Reading a Nanobody Interface on a Pentapeptide Repeat Protein

The starting design is a 113-residue nanobody that sits across helices and loops of its target, a Pseudovibrio protein annotated with pentapeptide repeats, possibly shown as just one domain.

Target sequence: MDLNDLDERLKADCENCAALCCVALAFDKSNVFPFDKEAGEPCRNLETCGTCRIHSSLSTNGYMGCVQFHCHGAGPAVTQELFSGSSWQNQPHLLRPMMEAFWVFLRLQEQVLLLRHAANLPLPDGKQKELHALLEELCPQDGWSWDEYQNLDLAKVSSQVKDWLASLREVLAQP

Starting nanobody: QVQLVESGGGLVQPGRSLRLSCAASGYTISTFIMAWYRQAPGKQRELVASIGSGGITNYADSVKGRFTISRDNGKNTVYLQMNSLKPEDTAVYYCNVIFFGYWGQGTQVTVSS

Folding the sequences together gives this model.
Amino acid sequence: MDLNDLDERLKADCENCAALCCVALAFDKSNVFPFDKEAGEPCRNLETCGTCRIHSSLSTNGYMGCVQFHCHGAGPAVTQELFSGSSWQNQPHLLRPMMEAFWVFLRLQEQVLLLRHAANLPLPDGKQKELHALLEELCPQDGWSWDEYQNLDLAKVSSQVKDWLASLREVLAQP
Amino acid sequence: QVQLVESGGGLVQPGRSLRLSCAASGYTISTFIMAWYRQAPGKQRELVASIGSGGITNYADSVKGRFTISRDNGKNTVYLQMNSLKPEDTAVYYCNVIFFGYWGQGTQVTVSS
Repeated sequence: MDLNDLDERLKADCENCAALCCVALAFDKSNVFPFDKEAGEPCRNLETCGTCRIHSSLSTNGYMGCVQFHCHGAGPAVTQELFSGSSWQNQPHLLRPMMEAFWVFLRLQEQVLLLRHAANLPLPDGKQKELHALLEELCPQDGWSWDEYQNLDLAKVSSQVKDWLASLREVLAQP
Repeated sequence: QVQLVESGGGLVQPGRSLRLSCAASGYTISTFIMAWYRQAPGKQRELVASIGSGGITNYADSVKGRFTISRDNGKNTVYLQMNSLKPEDTAVYYCNVIFFGYWGQGTQVTVSS
């Protein structure tokens, strides 16, 4: 997978997302959220068109938690790849499965981001090949299928990425 | 398994400083929103400071200008620098990953003359 394609996959492409962060994330009232909101309850600022009414003014409206948050492309990937562009806003029975997948993809995309950053390091050829193999596993060429998603072992993925990153310490350290 | 281990708490006099550390294992903190919460006896737990993956920070009004949250991705550790400590800062301080529900065991900070 070329790095430009990877960068596009890591963008929060909200135009192609069913506003999953606006429904999936719970808010605890504080100086970063002005109201309590349960997970699964749509944010009061989410419009029926699927956009946030206050997106350009989140910080001044007390939504600093949303400014600090990045989905790294998890929302668009769930919406477009697993649910074929469908939205819980039109099909309410999809809310729970879309939220569940969103939480899994948040963790998955964080692993992809770690690998993307590692790609900027002066990696030996052997490590470059290992990196590409990991990225192909985490970013299937035709997108995630339901079968692949159902068999995804996030704990194993996280361990594989962690172990691989740790292996870079010896090859990049020391003069 | 994700673990968060806080350290650096203790007993100090008002006006002094402490630095709390939260060492993470089982995941990498650079991509999450990391937070410090505190809970005084008989009170609700409150958010003290948070830092997003892009480095954007936020603070409770009661600690602005005195506390600083920071992150060292190389050590997979989050810090809370607490200056000009007051008795009302006395609490157990917890490290947390916002939205994911990972919590440390807490470290006691007591500010007393």

Numbering runs sequentially along each chain and follows no antibody scheme. The binder's CDR1 lies along the target helix bearing Glu110, Leu113 and Leu114, CDR2 meets the target's Asn31 and Gln68, and CDR3 rests among largely hydrophobic side chains. All structures and binding effects here, however plausible, are computed predictions and not measurements. Each mutant is built on, and compared with, the best design so far, called the incumbent.

Q: The binder's CDR3 Phe99 nestles among the target's Leu25, Ala26, Phe33, Phe69 and Trp103. Would F99V likely compromise the binder's hold?

A: Yes, the predicted hold suffers severely, and no reliable bound arrangement emerges. Valine is probably too small to fill this aromatic-lined pocket.

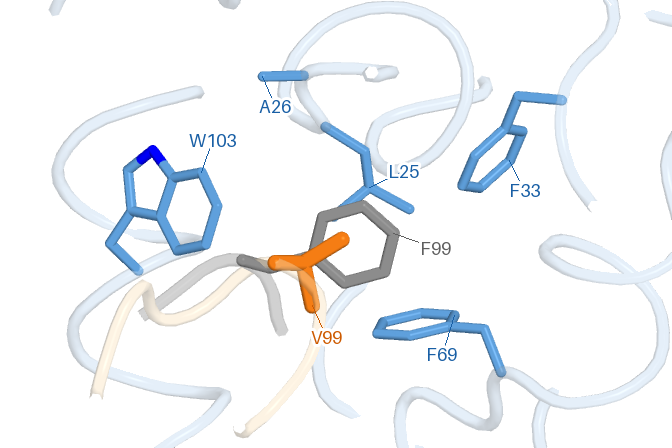
F99V, with the old side chain in gray, the new one in orange, and the target's Leu25, Ala26, Phe33, Phe69 and Trp103 in blue. These views use one predicted model apiece and draw its polar contacts as dashes; the description keeps to bonds found in a majority of the models.

Q: In CDR2, Asn58 hydrogen-bonds to the target's Asn31 and touches its Val32 and Met64. Does the N58V mutant lose or gain predicted affinity?

A: Neither to speak of, so the incumbent stays. Valine gives up the hydrogen bond, keeps the other contacts and adds the target's Gln68. Nonpolar contact may offset the lost polar one.

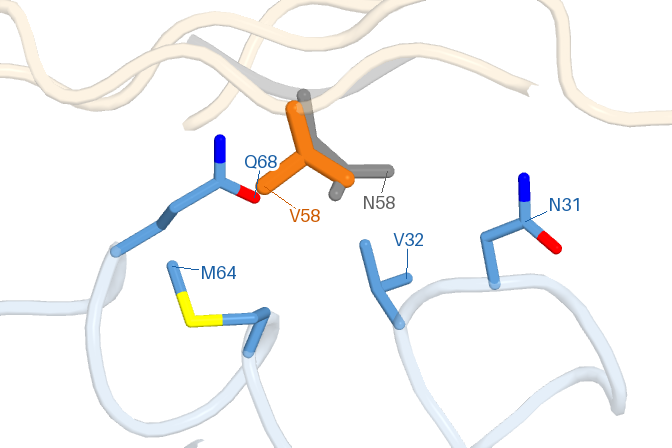
N58V beside the target's Asn31, Val32, Met64 and Gln68.

Q: Thr31 in CDR1 leans on the target's Glu110 and Leu113. Would T31I strengthen the modelled grip?

A: No, predicted binding stays roughly where it was, and threonine is kept. Isoleucine still meets the target's Glu110 but trades Leu113 for His72, apparently an even exchange.

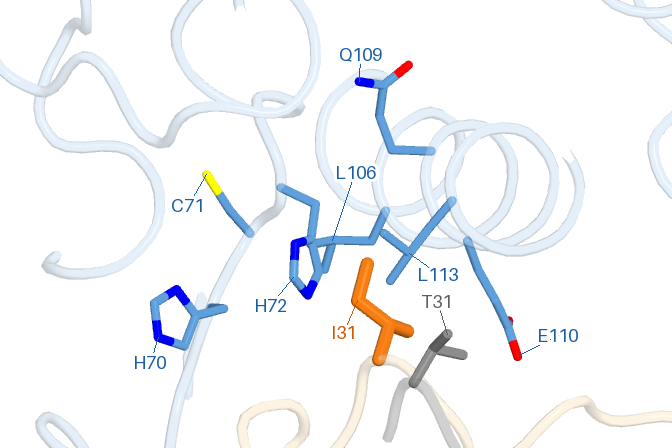
T31I with target residues including His72, Glu110 and Leu113.

Q: CDR2's Ile56 lies against the target's Val67 and Gln68, with a backbone hydrogen bond to the latter. Is I56S likely to compromise the hold?

A: Yes, it is predicted to be far worse, with no dependable placement on the target. Serine could make the same backbone bond, so the missing hydrophobic bulk is the likelier cause.

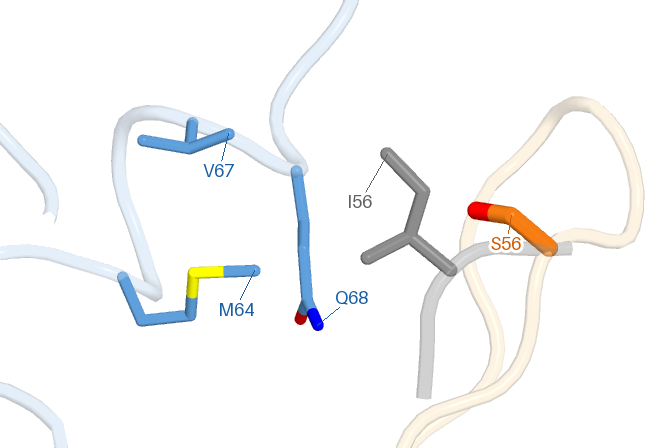
I56S next to the target's Met64, Val67 and Gln68.

Q: Back at the binder's Phe99, surrounded by the target's Leu25, Ala26, Phe33, Phe69 and Trp103, does F99W lose or gain predicted affinity?

A: It loses heavily, and the complex cannot be modelled with confidence. Tryptophan is aromatic too, but its double ring may not fit. With both a smaller and a larger residue faring poorly, the pocket looks selective for shape.

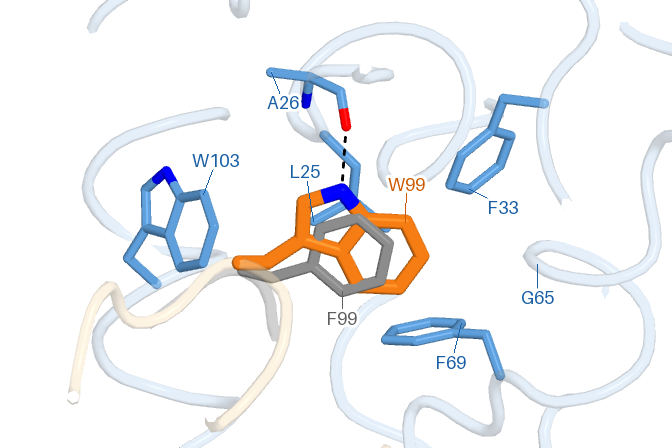
F99W among the target's Leu25, Ala26, Phe33, Gly65, Phe69 and Trp103.

Q: Gly52 in CDR2 only grazes the target's Gln68. Would G52F strengthen the computed grip?

A: No, the predicted grip is far weaker, and no trustworthy pose is found. A ring here probably collides with the target around Gln68 or distorts the binder's loop. Little contact need not mean spare room.

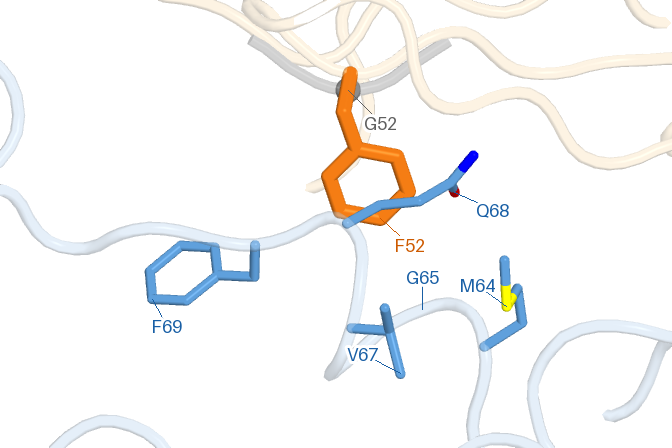
G52F laid onto the earlier design's pose, near the target's Met64, Gly65, Val67, Gln68 and Phe69.

Q: The binder's Asn58 still bonds to the target's Asn31 and contacts its Val32 and Met64. Would N58Q likely compromise the hold?

A: Yes, the predicted hold weakens. Glutamine touches only the target's Gln68, and the binder shifts. Its Phe32, Tyr37 and Leu47 find new contacts, but CDR1 loses contacts with the target's Glu110, Leu113 and Leu114. Since valine does without the hydrogen bond, the trouble is more likely the longer side chain and its departure from the target's Val32 and Met64.

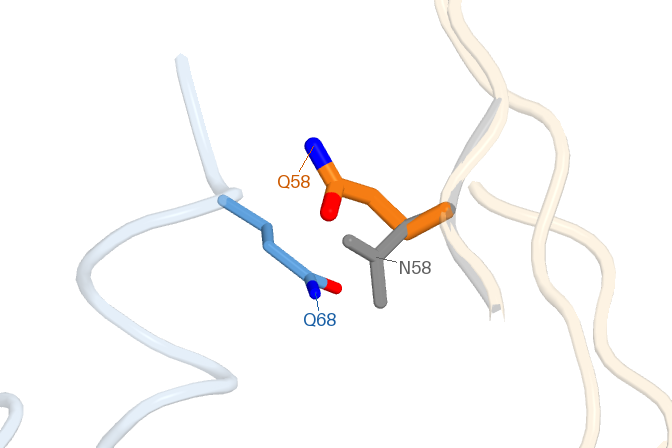
N58Q by the target's Gln68, with the old binder laid onto the new pose.

Q: Gly101 in CDR3 makes no lasting contact with the target. Could you tell me whether G101R loses or gains predicted affinity?

A: It gains, and this mutant becomes the incumbent. Arginine forms salt bridges with the target's Asp28 and Glu38, so its reach and positive charge seem well matched to these acidic loop residues. Elsewhere, the binder's Phe32 meets the target's Arg107 and its Ser53 bonds to the target's His72, while its Tyr59 loses a backbone bond to the target's Asn31.

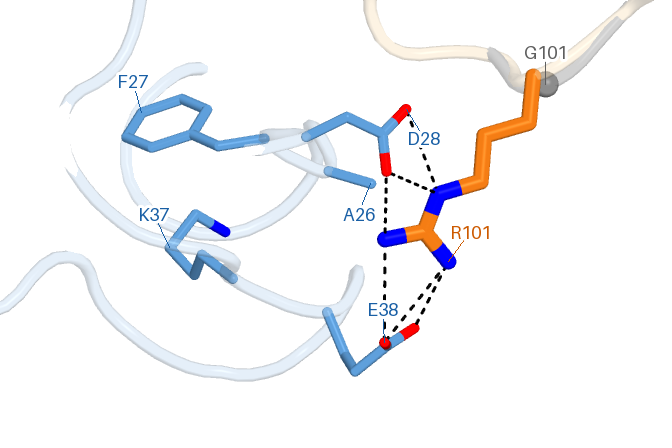
G101R near the target's Asp28, Lys37 and Glu38, with the old binder laid onto the new pose.

Q: In the new incumbent, CDR1's Ile33 contacts the target's Gly65, Gln68 and Phe69. Would I33V strengthen the modelled grip?

A: Yes, predicted binding strengthens, and Val33 is carried forward alongside Arg101. Valine keeps the target's Gln68 and Phe69, while Gly65 now meets the binder's Phe99. Removing one carbon may let that neighboring ring settle more snugly.

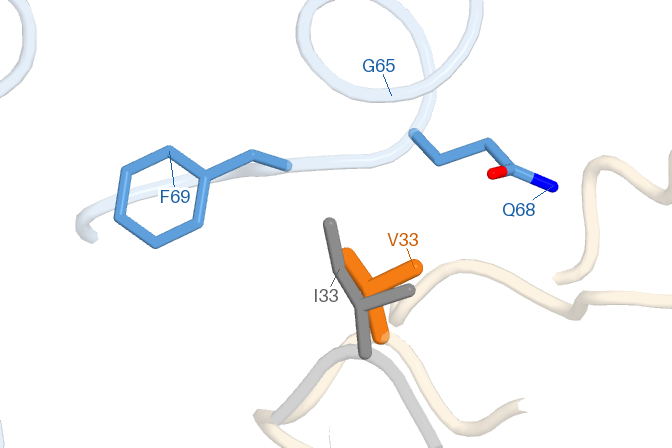
I33V facing the target's Gly65, Gln68 and Phe69.

Q: Ser53 in CDR2 now shares a backbone-to-backbone hydrogen bond with the target's Gln68. Is S53P likely to compromise the hold?

A: Yes, the hold is predicted to loosen. Proline touches the target's His72, but the bond is gone, probably because proline has no backbone NH to donate. The binder's Phe99 also leaves the target's Gly65, although its Phe100 picks up the target's Trp103.

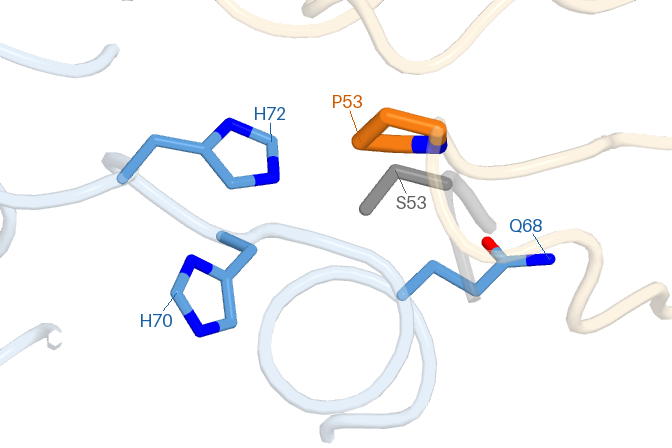
S53P beside the target's Gln68, His70 and His72.

Q: The binder's Arg101 pairs with the target's Asp28 and Glu38. Does R101P lose or gain predicted affinity against the incumbent?

A: It loses a great deal, leaving no credible docked structure. Proline cannot form salt bridges, but neither could the original glycine, so its rigid ring probably also disturbs the CDR3 backbone.

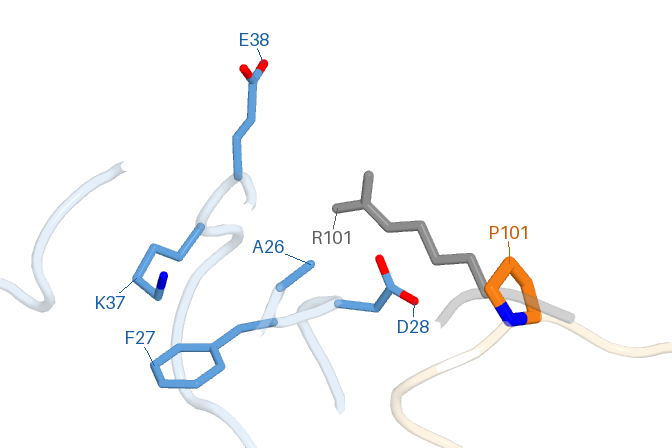
R101P near the target's Ala26, Phe27, Asp28, Lys37 and Glu38.

Q: Phe100 in CDR3 rests on the target's Leu25 and Leu106. Would F100K strengthen the computed grip?

A: No, the predicted grip weakens sharply, and the binder's position becomes uncertain. Lysine replaces a broad nonpolar face with a flexible, charged chain, which likely suits these leucines poorly.

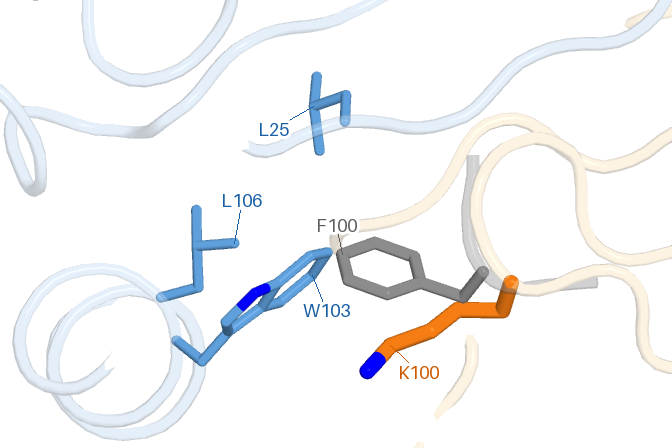
F100K among the target's Leu25, Trp103 and Leu106.

Q: The binder's Ser30, in CDR1, has no consistent partner on the target. Would S30I likely compromise the hold?

A: Unlikely; the hold is predicted to tighten greatly, and Ile30 joins Val33 and Arg101 in the incumbent. Isoleucine lies against the target's Glu110, Leu113 and Leu114, probably covering hydrophobic helix surface that serine left unused. The binder also gains hydrogen bonds from Thr31 to the target's Arg107 and between the backbone of framework Leu47 and the target's Asn31.

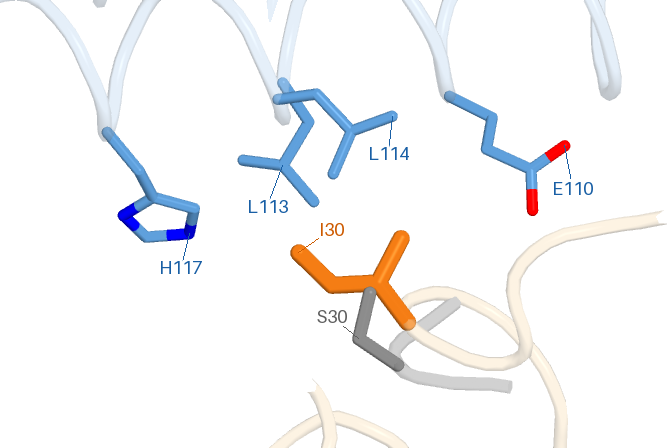
S30I along the target's Glu110, Leu113, Leu114 and His117.

Q: The binder's Phe99 now contacts the target's Leu25, Phe27, Phe33, Gly65 and Phe69, and bonds backbone to backbone with its Ala26. Does F99I lose or gain predicted affinity?

A: It loses substantially. Isoleucine meets the target's Leu25, Phe69 and Trp103, but gives up the other contacts and the backbone bond. The binder's Thr31 loses its bond to the target's Arg107, and its Phe100 swaps the target's Leu25 for Trp103; a new contact between its Ile30 and the target's His117 does not compensate. Taken with valine and tryptophan, this suggests that the pocket needs phenylalanine's flat shape and size as well as hydrophobicity.

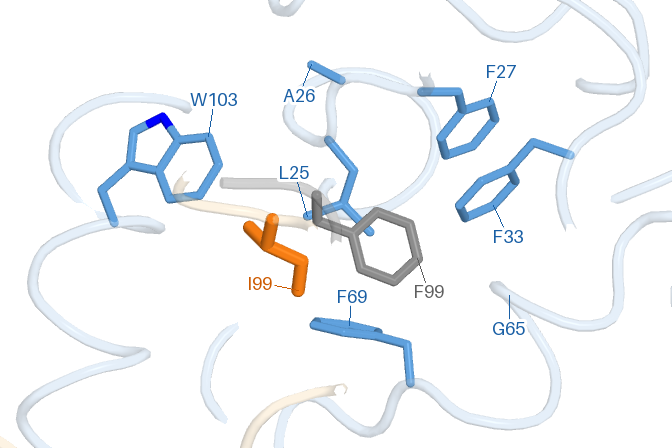
F99I among the target's Leu25, Ala26, Phe27, Phe33, Gly65, Phe69 and Trp103.

Q: The binder's Val33 sits against the target's Gln68 and Phe69. Would V33P strengthen the modelled grip?

A: No, the predicted grip is much weaker. Proline keeps both contacts, so they do not explain the result. Its constrained backbone may reshape CDR1: the binder's Phe32 gains the target's Phe69, Trp103 and Leu106, while its Tyr27 and Thr31 lose the target's Arg107, and Thr31 also leaves the target's His72.

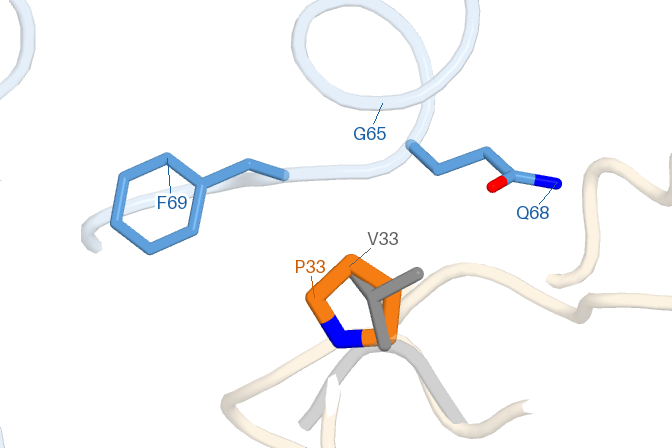
V33P facing the target's Gly65, Gln68 and Phe69.

The best design overall carries S30I, I33V and G101R. It is predicted to bind far better than the start, with a confidently modelled interface.

Final nanobody: QVQLVESGGGLVQPGRSLRLSCAASGYTIITFVMAWYRQAPGKQRELVASIGSGGITNYADSVKGRFTISRDNGKNTVYLQMNSLKPEDTAVYYCNVIFFRYWGQGTQVTVSS

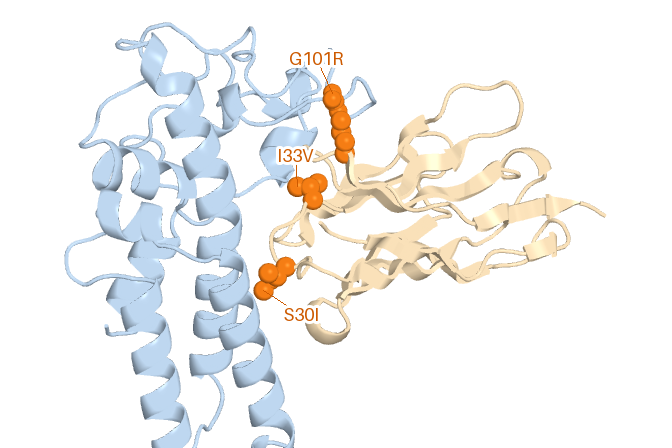
The whole final complex, with the target in pale blue, the binder in pale orange and the side chains that differ from the start as orange spheres.

Against this target, the predictions favor a hydrophobic CDR3 center with a positive charge beside it: Phe99 in the pocket lined by the target's Leu25, Phe33 and Phe69, Phe100 over its Leu25 and Leu106, and Arg101 reaching its Asp28 and Glu38. In CDR1 they favor a branched hydrophobic residue at 30, facing the target's Leu113 and Leu114, and compact valine at 33. Around the target's Gln68, they favor keeping the binder's Gly52, a free backbone NH at 53 and nonpolar bulk at 56. Binder positions 31 and 58 look more forgiving, accepting isoleucine and valine respectively without predicted gain.

The predictions argue against resizing the binder's Phe99, putting lysine at 100, crowding 52, shrinking 56 to serine, lengthening 58 to glutamine, or placing proline at 33, 53 or 101.